# Designing a binder for a TPR-region protein

The target is the MalT-like TPR region domain-containing protein from Ktedonobacter sp.

Target sequence: MREAEATENARLKPIALQALAELSFRQGRWHEAETYFQESIRVAANTEWYPSAMALYGHFLAVTGRRATAKVQLDRAAACLEPPGYGGDFYIPFLAEGYLHLEESEQAAVYIERIRSLRGFMYYGNSVDRILGVMATLAGDWEMAERAFEDGVALCRRRH

Starting design of the binder: SDDSEELRDQLKSLIVQAAIRFAEIEDGGFPPEDTLFSLEFKVPDGSDIYIYVSNEDDAEDLRDILEDLLDEMDEILEEHNQ

Structure prediction before any mutation:
Amino acid sequence: MREAEATENARLKPIALQALAELSFRQGRWHEAETYFQESIRVAANTEWYPSAMALYGHFLAVTGRRATAKVQLDRAAACLEPPGYGGDFYIPFLAEGYLHLEESEQAAVYIERIRSLRGFMYYGNSVDRILGVMATLAGDWEMAERAFEDGVALCRRRH
Amino acid sequence: SDDSEELRDQLKSLIVQAAIRFAEIEDGGFPPEDTLFSLEFKVPDGSDIYIYVSNEDDAEDLRDILEDLLDEMDEILEEHNQ
């Protein structure tokens, strides 16, 4: 009984670590953010949170310029989408934006259909419409990119 | 089982209190325009809870809440392993 309860509580720990990592990242505390991201991956092993932990870390690495390491983490997270799992849709925007930061537009485009079902929703401060605009820009579709950026700005204004 | 269920209820209550304090959730689930970032929690009952942070003071308060949650989780795990 106690071992089963401790195992269940341990599965919640990656969520809190991911939140602290993202908070630290957005506050500009990148050393602390990386520590929390790495701990989240370690604790999330063998849980349903493992793919999101890798995707969030990969995104952080891509945004902060650690390209080779970022690609490894993003590729590991992406591999978990082949059989869909719990929480799979939550980390797709992080994969798309991460690959965009790495200029891996062909790989980022793999997720564009999945991202479209999430229009108007934000994941950790990233608008799905903004991500679609960046994707369209990389594909050279300026008319599509302009509409996606305008829709994202209009959506944010309507929420006030 | 009762201890685990109580922890889930406490975690849900703390996350809900943080969401109430830091977020205005509009119809359709979109964050306020001045949101710096959002957090999502999936709690054991399947609920999704979103917290939106708009300034540094709110971010520090949220950090304190999350650190307290981690400490409580670590204490439970340590008691189990002893």
């Amino acid at each position: 009984m106690r071992e089963a309860e401790a195992t269940e509580n341990a599965r919640l720990k990656p969520i809190a670590l991911q939140a602290l990592a993202e908070l630290s990242f957005r506050q500009g505390r990148w050393h602390e953010a990386e520590t929390y991201f790495q701990e989240s991956i370690r604790v999330a092993a063998n849980t349903e949170w493992y793919p999101s932990a890798m995707a969030l870390y990969g995104h952080f690495l891509a945004v902060t310029g650690r390209r080779a390491t970022a690609k490894v983490q993003l590729d590991r997270a992406a591999a978990c989408l082949e059989p869909p799992g719990y929480g799979g849709d939550f980390y797709i925007p992080f994969l798309a934006e991460g690959y965009l930061h790495l200029e891996e537009s062909e790989q980022a485009a793999v997720y564009i259909e999945r991202i479209r079902s999430l229009r108007g929703f934000m994941y950790y401060g990233n608008s799905v419409d903004r991500i679609l605009g960046v994707m369209a820009t990389l594909a050279g579709d300026w008319e599509m990119a302009e509409r996606a950026f305008e829709d994202g700005v209009a959506l944010c204004r309507r929420r006030h | 089982s009762d201890d685990s269920e109580e922890l889930r209820d406490q975690l849900k209550s703390l996350i809900v209190q943080a969401a109430i304090r830091f977020a205005e959730i509009e119809d359709g689930g979109f964050p306020p325009e001045d949101t710096l970032f959002s957090l999502e929690f999936k709690v054991p009952d399947g609920s999704d809870i979103y917290i939106y942070v708009s300034n540094e003071d709110d971010a520090e308060d949220l950090r304190d809440i999350l650190e307290d949650l981690l400490d409580e989780m670590d204490e439970i795990l340590e008691e189990h392993n002893q």

Every structure and every outcome here is computed, not measured, so real binding could turn out differently from what the models predict.

## 1. His80Gln on helix 2

Problem: The binder's His80 lies near the end of helix 2. The substitution His80Gln replaces an aromatic ring with a flexible, uncharged amide. What does that do to the starting design?

Solution: His80Gln is predicted to be neutral, so the starting design remains the running best. His80 makes only faint contact with the target's Arg2 and Ala6. Gln80 rests against Met1 and hydrogen-bonds to Asn9, while the binder's Phe30 reaches Arg157 and its Glu40 reaches Tyr123. These added contacts bring no predicted gain, and the contacts alone don't say why.

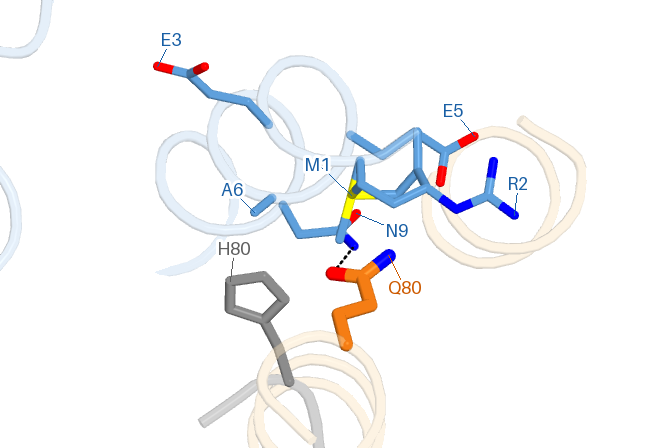
Close-up of His80Gln, with the old side chain gray, the new one orange and the target's Met1, Arg2, Glu3, Glu5, Ala6 and Asn9 blue. Only one of the repeated predictions is pictured each time, with dashes for its possible hydrogen bonds; the text goes by what most predictions agree on, which may be fewer bonds.

## 2. Leu39Asp on strand 1

Problem: Leu39 sits on the binder's strand 1. The substitution Leu39Asp trades a greasy side chain for a smaller, negatively charged one. Can this position take a charge?

Solution: The design falls far behind the running best, which stays unchanged. In the running best, Leu39 packs against the target's Ala19 and Tyr124. With Asp39, the model no longer settles on a trustworthy placement of the binder, so there are no new contacts to read. A likely reason is that a charged group is a poor replacement for a nonpolar one against Ala19 and the ring of Tyr124.

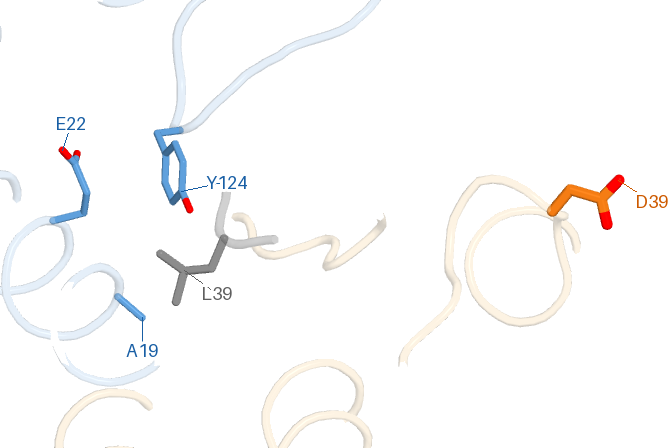
Close-up of Leu39Asp, laid onto the earlier design's pose, with the target's Ala19, Glu22 and Tyr124.

## 3. Glu60Arg on helix 2

Problem: Glu60 is a negatively charged residue on the binder's helix 2. The substitution Glu60Arg reverses that charge and lengthens the side chain. How does the target respond?

Solution: Glu60Arg is predicted to be strongly deleterious, and the running best is kept. Glu60 hydrogen-bonds to the target's Gln27 and forms a salt bridge with its Arg29. Once Arg60 is in place, the binder's position can't be modelled with confidence. The probable cause is charge: attraction to the target's Arg29 gives way to repulsion between two positive groups.

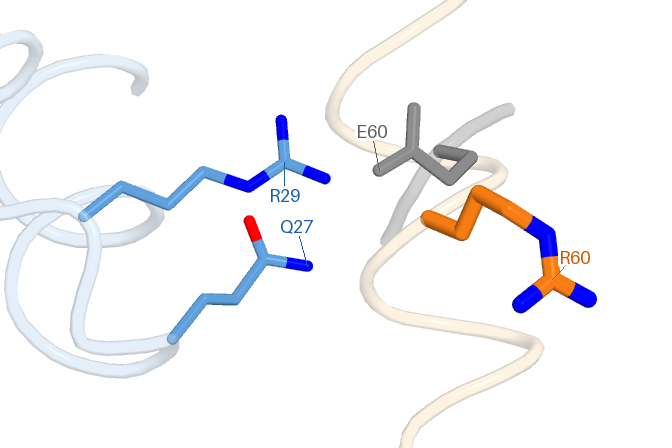
Close-up of Glu60Arg, with the target's Gln27 and Arg29.

## 4. Phe41Trp on strand 1

Problem: Phe41 is an aromatic residue on the binder's strand 1. The substitution Phe41Trp keeps the aromatic character but adds bulk. Is there a use for the larger ring system?

Solution: This design comes out ahead in the prediction and becomes the running best, carrying Trp41 forward. Both Phe41 and Trp41 pack on the target's Ile15. Nearby, the binder's Phe37 now touches Glu22, while Ser38 touches Met122 and hydrogen-bonds to the backbone of Gly125. The larger aromatic surface may simply suit this nonpolar spot better, though the neighbors' new contacts could contribute too.

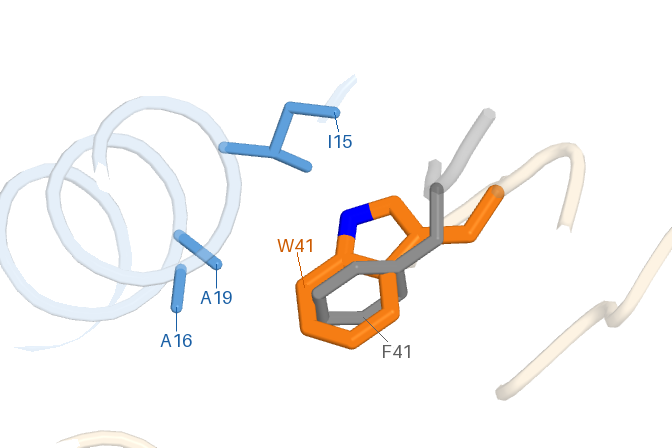
Close-up of Phe41Trp, with the target's Ile15, Ala16 and Ala19.

## 5. Phe37Tyr on strand 1

Problem: Phe37 is also on strand 1 of the binder. The substitution Phe37Tyr adds a single hydroxyl to the ring. Does so small a change matter?

Solution: It does: the design is predicted to destabilize the complex relative to the running best, which is retained. Phe37 packs on the target's Glu22, Leu23, Arg26 and Tyr124, whereas Tyr37 keeps only Arg26 and adds Gln27. The whole pose shifts. Trp41 gains Ala19, but Ser38 loses both Met122 and a backbone pairing with Tyr124. The added polarity probably fits less well beside Leu23.

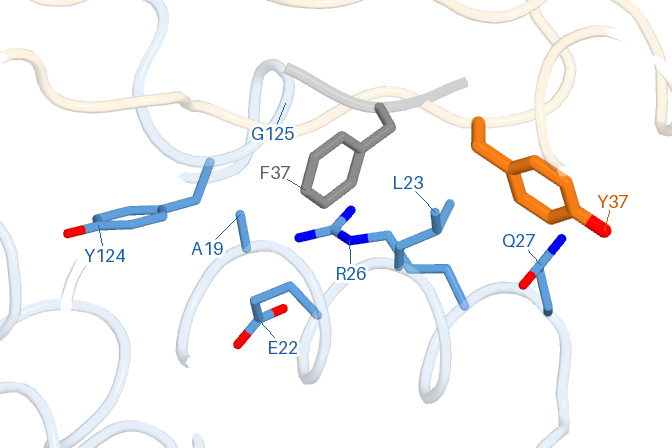
Close-up of Phe37Tyr, with the target's Ala19, Glu22, Leu23, Arg26, Gln27, Tyr124 and Gly125.

## 6. Leu77Ile on helix 2

Problem: Leu77 lies toward the end of the binder's helix 2. The substitution Leu77Ile keeps the size and the greasy character, and changes only where the side chain branches. Are the two interchangeable here?

Solution: Not according to the model: Leu77Ile comes out behind, and the running best stands. Leu77 has no steady contact with the target, while Ile77 packs on Asn9 and Ala10. The binder's Glu56 also gains a hydrogen bond to Gln27, though Ser38 loses Met122. More contacts accompany a poorer prediction, so the contacts don't explain this result.

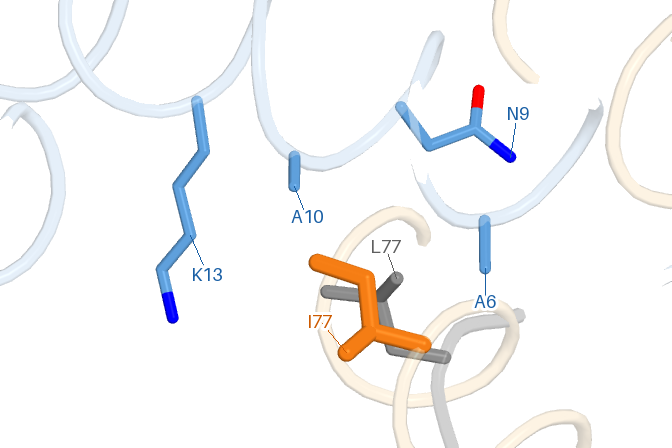
Close-up of Leu77Ile, with the target's Ala6, Asn9, Ala10 and Lys13.

## 7. Arg8Gln on helix 1

Problem: Arg8 is a positively charged residue on the binder's helix 1. The substitution Arg8Gln removes the charge but leaves a side chain able to hydrogen-bond. Which suits the target more?

Solution: Arg8Gln is predicted to be beneficial, and Gln8 joins Trp41 in the new running best. In the previous one, Arg8 only grazes the target's Glu8 and Asn9. Gln8 hydrogen-bonds to the backbone of Asn9. The pose shifts, so that the binder's Leu77 now packs on Asn9, Ala10 and Lys13, although Pro31 loses Met122 and Ser38 loses its bond to the backbone of Tyr124. A polar, uncharged side chain appears to suit this site.

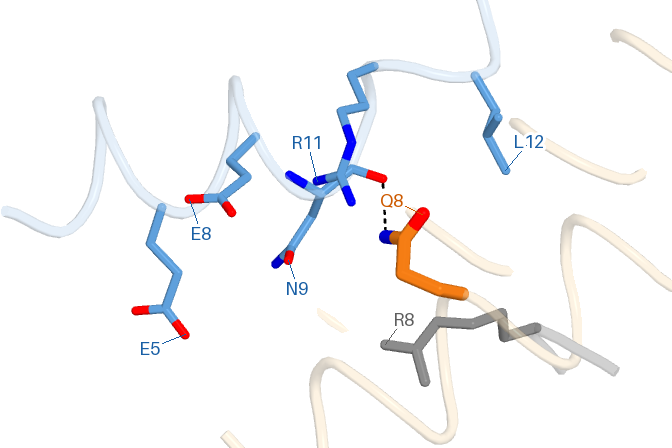
Close-up of Arg8Gln, with the target's Glu5, Glu8, Asn9, Arg11 and Leu12.

## 8. Leu11Asp on helix 1

Problem: Leu11 sits one turn along helix 1 from Gln8. The substitution Leu11Asp puts a negative charge where there was a nonpolar side chain. What becomes of this end of the interface?

Solution: The design is predicted to destabilize the complex severely, leaving the running best in place. Leu11 packs on the target's Leu12, but Asp11 makes no steady contact. The pose moves, and the binder's Leu7, Gln8 and Leu77 all lose their contacts with Asn9. The simplest inference is that a charged side chain can't replace the greasy contact with Leu12.

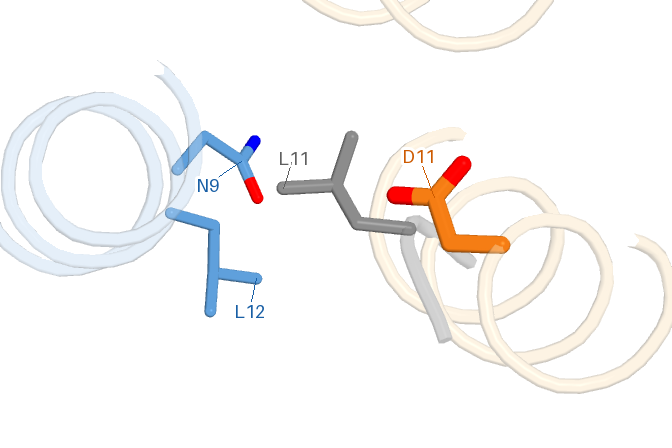
Close-up of Leu11Asp, with the target's Asn9 and Leu12.

## 9. Arg63Tyr on helix 2

Problem: Arg63 is on the binder's helix 2, uncomfortably close to the target's own Arg29. The substitution Arg63Tyr removes that like charge and brings in an aromatic ring. Is this a good exchange?

Solution: Arg63Tyr lands far behind in the prediction, and the running best holds. Arg63 hydrogen-bonds to the target's Ser24 and Gln27 and packs on Arg29. Tyr63 packs on Leu20, Leu23, Ser24 and Arg29 and hydrogen-bonds to Glu32, but both earlier hydrogen bonds go. Elsewhere, Glu60 loses its salt bridge with Arg29. Losing the polar links to Ser24 and Gln27 may outweigh the relief from like charge.

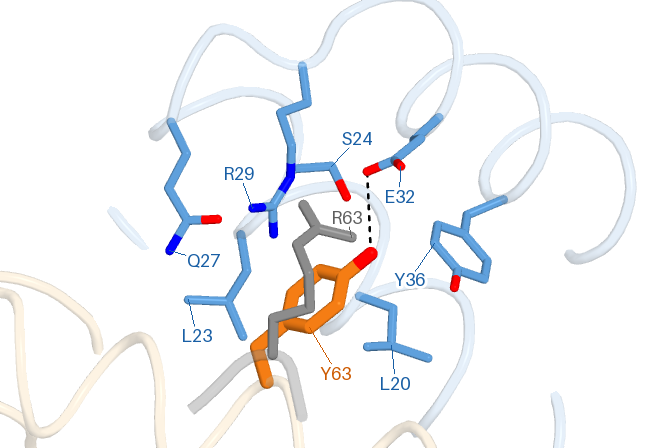
Close-up of Arg63Tyr, with the target's Leu20, Leu23, Ser24, Gln27, Arg29, Glu32 and Tyr36.

## 10. Leu62Ile on helix 2

Problem: Leu62 neighbors Arg63 on the binder's helix 2. The substitution Leu62Ile is another swap of same-sized, nonpolar side chains. Does the branching matter at this position?

Solution: The design is predicted to stabilize the complex further, so Ile62 is carried forward in a new running best alongside Trp41 and Gln8. Leu62 and Ile62 both pack on the target's Leu23. The differences lie nearby: the binder's Leu39 trades Tyr124 for Glu22 and Leu23, Trp41 gains Ala16, and Met73 loses Leu12. The direct contact is the same, so it can't account for the gain.

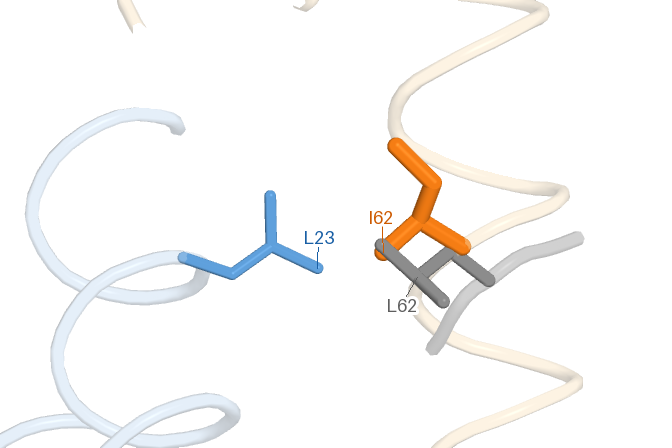
Close-up of Leu62Ile, with the target's Leu23.

## 11. Leu36Ile on strand 1

Problem: Leu36 is on the binder's strand 1, just before Phe37. What follows from the substitution Leu36Ile, which again only moves a branch point?

Solution: Very little: it is predicted to be neutral, and the running best is unchanged. Leu36 has no steady contact with the target, and Ile36 merely brushes Arg26. The pose does shift. Phe37 picks up Glu22 and Tyr124, while Leu7 and Gln8 lose their contacts with Asn9. A residue with so little direct contact probably has little to lose.

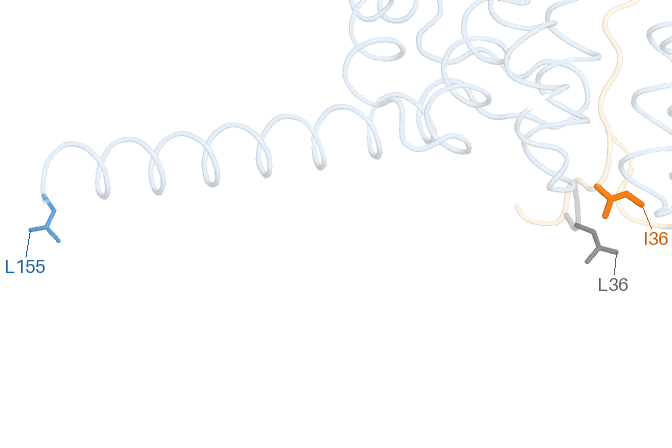
Close-up of Leu36Ile, with the target's Leu155.

## 12. Leu36Asn on strand 1

Problem: The same position can be tested more sharply. The substitution Leu36Asn replaces the greasy side chain with a polar one. Does position 36 care about polarity?

Solution: Apparently not, since this design finishes level with the running best, which is kept. The backbone of Asn36 hydrogen-bonds to the target's Arg26, so that contact doesn't depend on the new side chain's chemistry. The pose shifts again: Phe37 gains Glu22 and Tyr124, while Leu39 loses Glu22 and Leu23 and Gln8 loses its bond to Asn9. As before, Leu36 had no steady contact to give up.

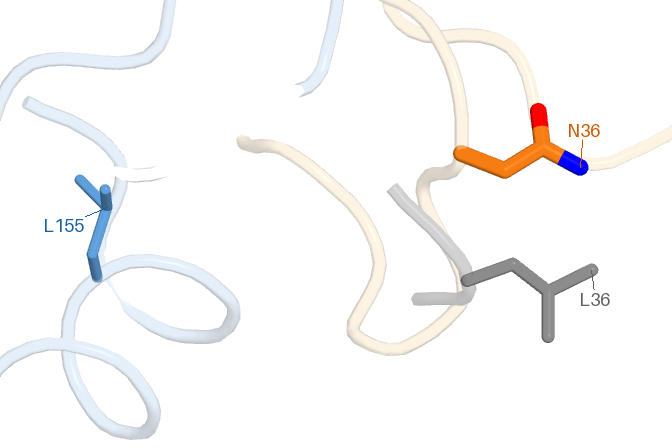
Close-up of Leu36Asn, with the target's Leu155.

## 13. Leu66Asn on helix 2

Problem: Leu66 sits midway along the binder's helix 2. The substitution Leu66Asn gives a side chain of similar size but polar character. Is size enough?

Solution: Leu66Asn is predicted to be highly deleterious, and the running best remains. Leu66 packs on the target's Ala19 and Leu20; Asn66 still touches Leu20 and exchanges Ala19 for Ala16. Around it, Leu39 loses Leu23, and Trp41 loses Ala16 and Ala19. The likely reason is that a polar amide is a poor partner for this nonpolar surface, even when it stays in contact.

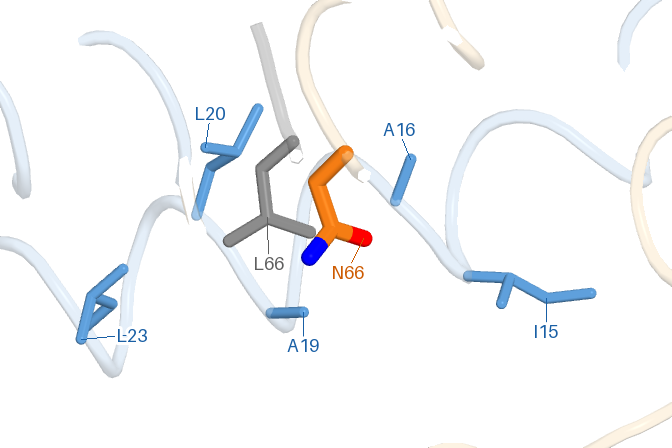
Close-up of Leu66Asn, with the target's Ile15, Ala16, Ala19, Leu20 and Leu23.

## 14. Arg63Gln on helix 2

Problem: Position 63 returns with a different replacement. The substitution Arg63Gln removes the positive charge but, unlike Tyr, leaves a flexible polar chain. Can it do Arg63's work?

Solution: The design comes out behind, though not by as much as Arg63Tyr did, and the running best is retained. Arg63 packs on the target's Leu20 and Arg29 and hydrogen-bonds to Ser24 and Gln27. Gln63 keeps a single hydrogen bond, to Arg29. Phe37 gains Glu22 and Tyr124, but Leu39 loses Glu22 and Leu23. As with Tyr63, the bonds to Ser24 and Gln27 vanish, which plausibly explains the drop.

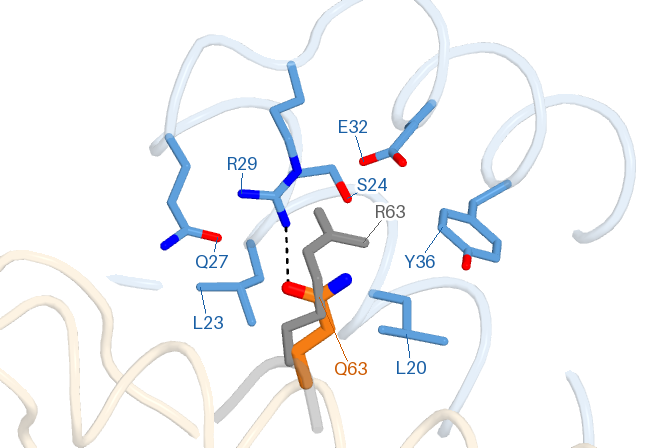
Close-up of Arg63Gln, with the target's Leu20, Leu23, Ser24, Gln27, Arg29, Glu32 and Tyr36.

## 15. Glu60Trp on helix 2

Problem: Position 60 also has a second replacement. The substitution Glu60Trp exchanges the negative charge for a large aromatic surface. Can packing stand in for charge?

Solution: Glu60Trp is predicted to be deleterious, less drastically than Glu60Arg, and the running best stands. Glu60's hydrogen bond to the target's Gln27 and salt bridge with Arg29 give way to packing on those same two residues. Leu39 also loses Glu22 and Leu23, and Tyr50 loses its bond to the backbone of Tyr123. Packing probably doesn't make up for the lost attraction to Arg29.

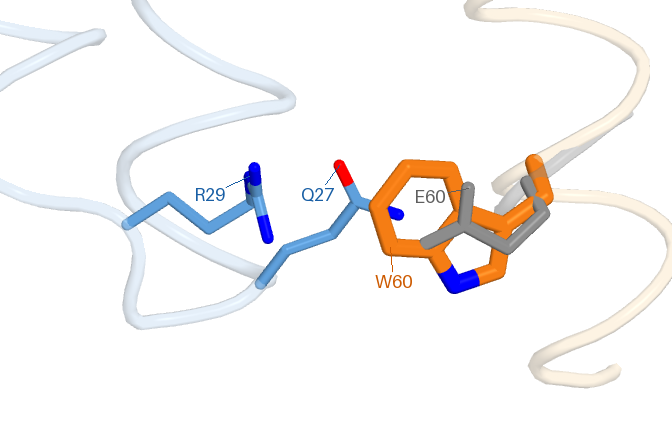
Close-up of Glu60Trp, with the target's Gln27 and Arg29.

## What this target wants from a binder

The overall best design carries Phe41Trp, Arg8Gln and Leu62Ile, and is predicted to be far better than the starting design.

Overall best design: SDDSEELQDQLKSLIVQAAIRFAEIEDGGFPPEDTLFSLEWKVPDGSDIYIYVSNEDDAEDIRDILEDLLDEMDEILEEHNQ

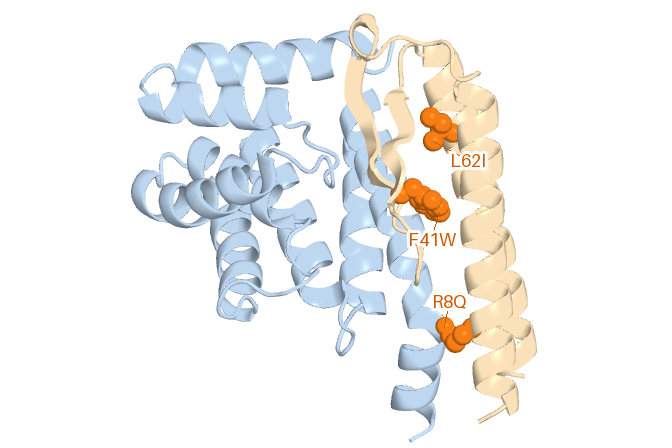
The whole complex, with the target pale blue, the binder pale orange and the side chains that differ from the start shown as orange spheres.

The predictions favor a nonpolar core. Keep Leu at 11, 39 and 66, facing the target's Leu12, Ala19, Leu20 and Leu23; Asp at 11 or 39, or Asn at 66, is heavily penalized. On strand 1, Phe is preferred to Tyr at 37, and Trp to Phe at 41.

Around this core, polar groups need matching partners. Glu60 suits the target's Arg29, and neither Arg nor Trp replaces it well. Arg63 is favored over Tyr and Gln despite its like-charged neighbor, seemingly for its bonds to Ser24 and Gln27. At position 8, Gln is preferred to Arg.

Leu and Ile aren't interchangeable everywhere: Ile is favored at 62 and Leu at 77, for reasons the contacts leave open. Positions 36 and 80 tolerate the changes tried. Leu70, Met73 and Asp74 also touch the target, with Asp74 pairing with Lys13, but they remain untested.

Above all, avoid putting charge or polarity into the greasy core, and don't judge a substitution by its number of contacts: Leu77Ile and Arg63Tyr both gain some and still fall behind.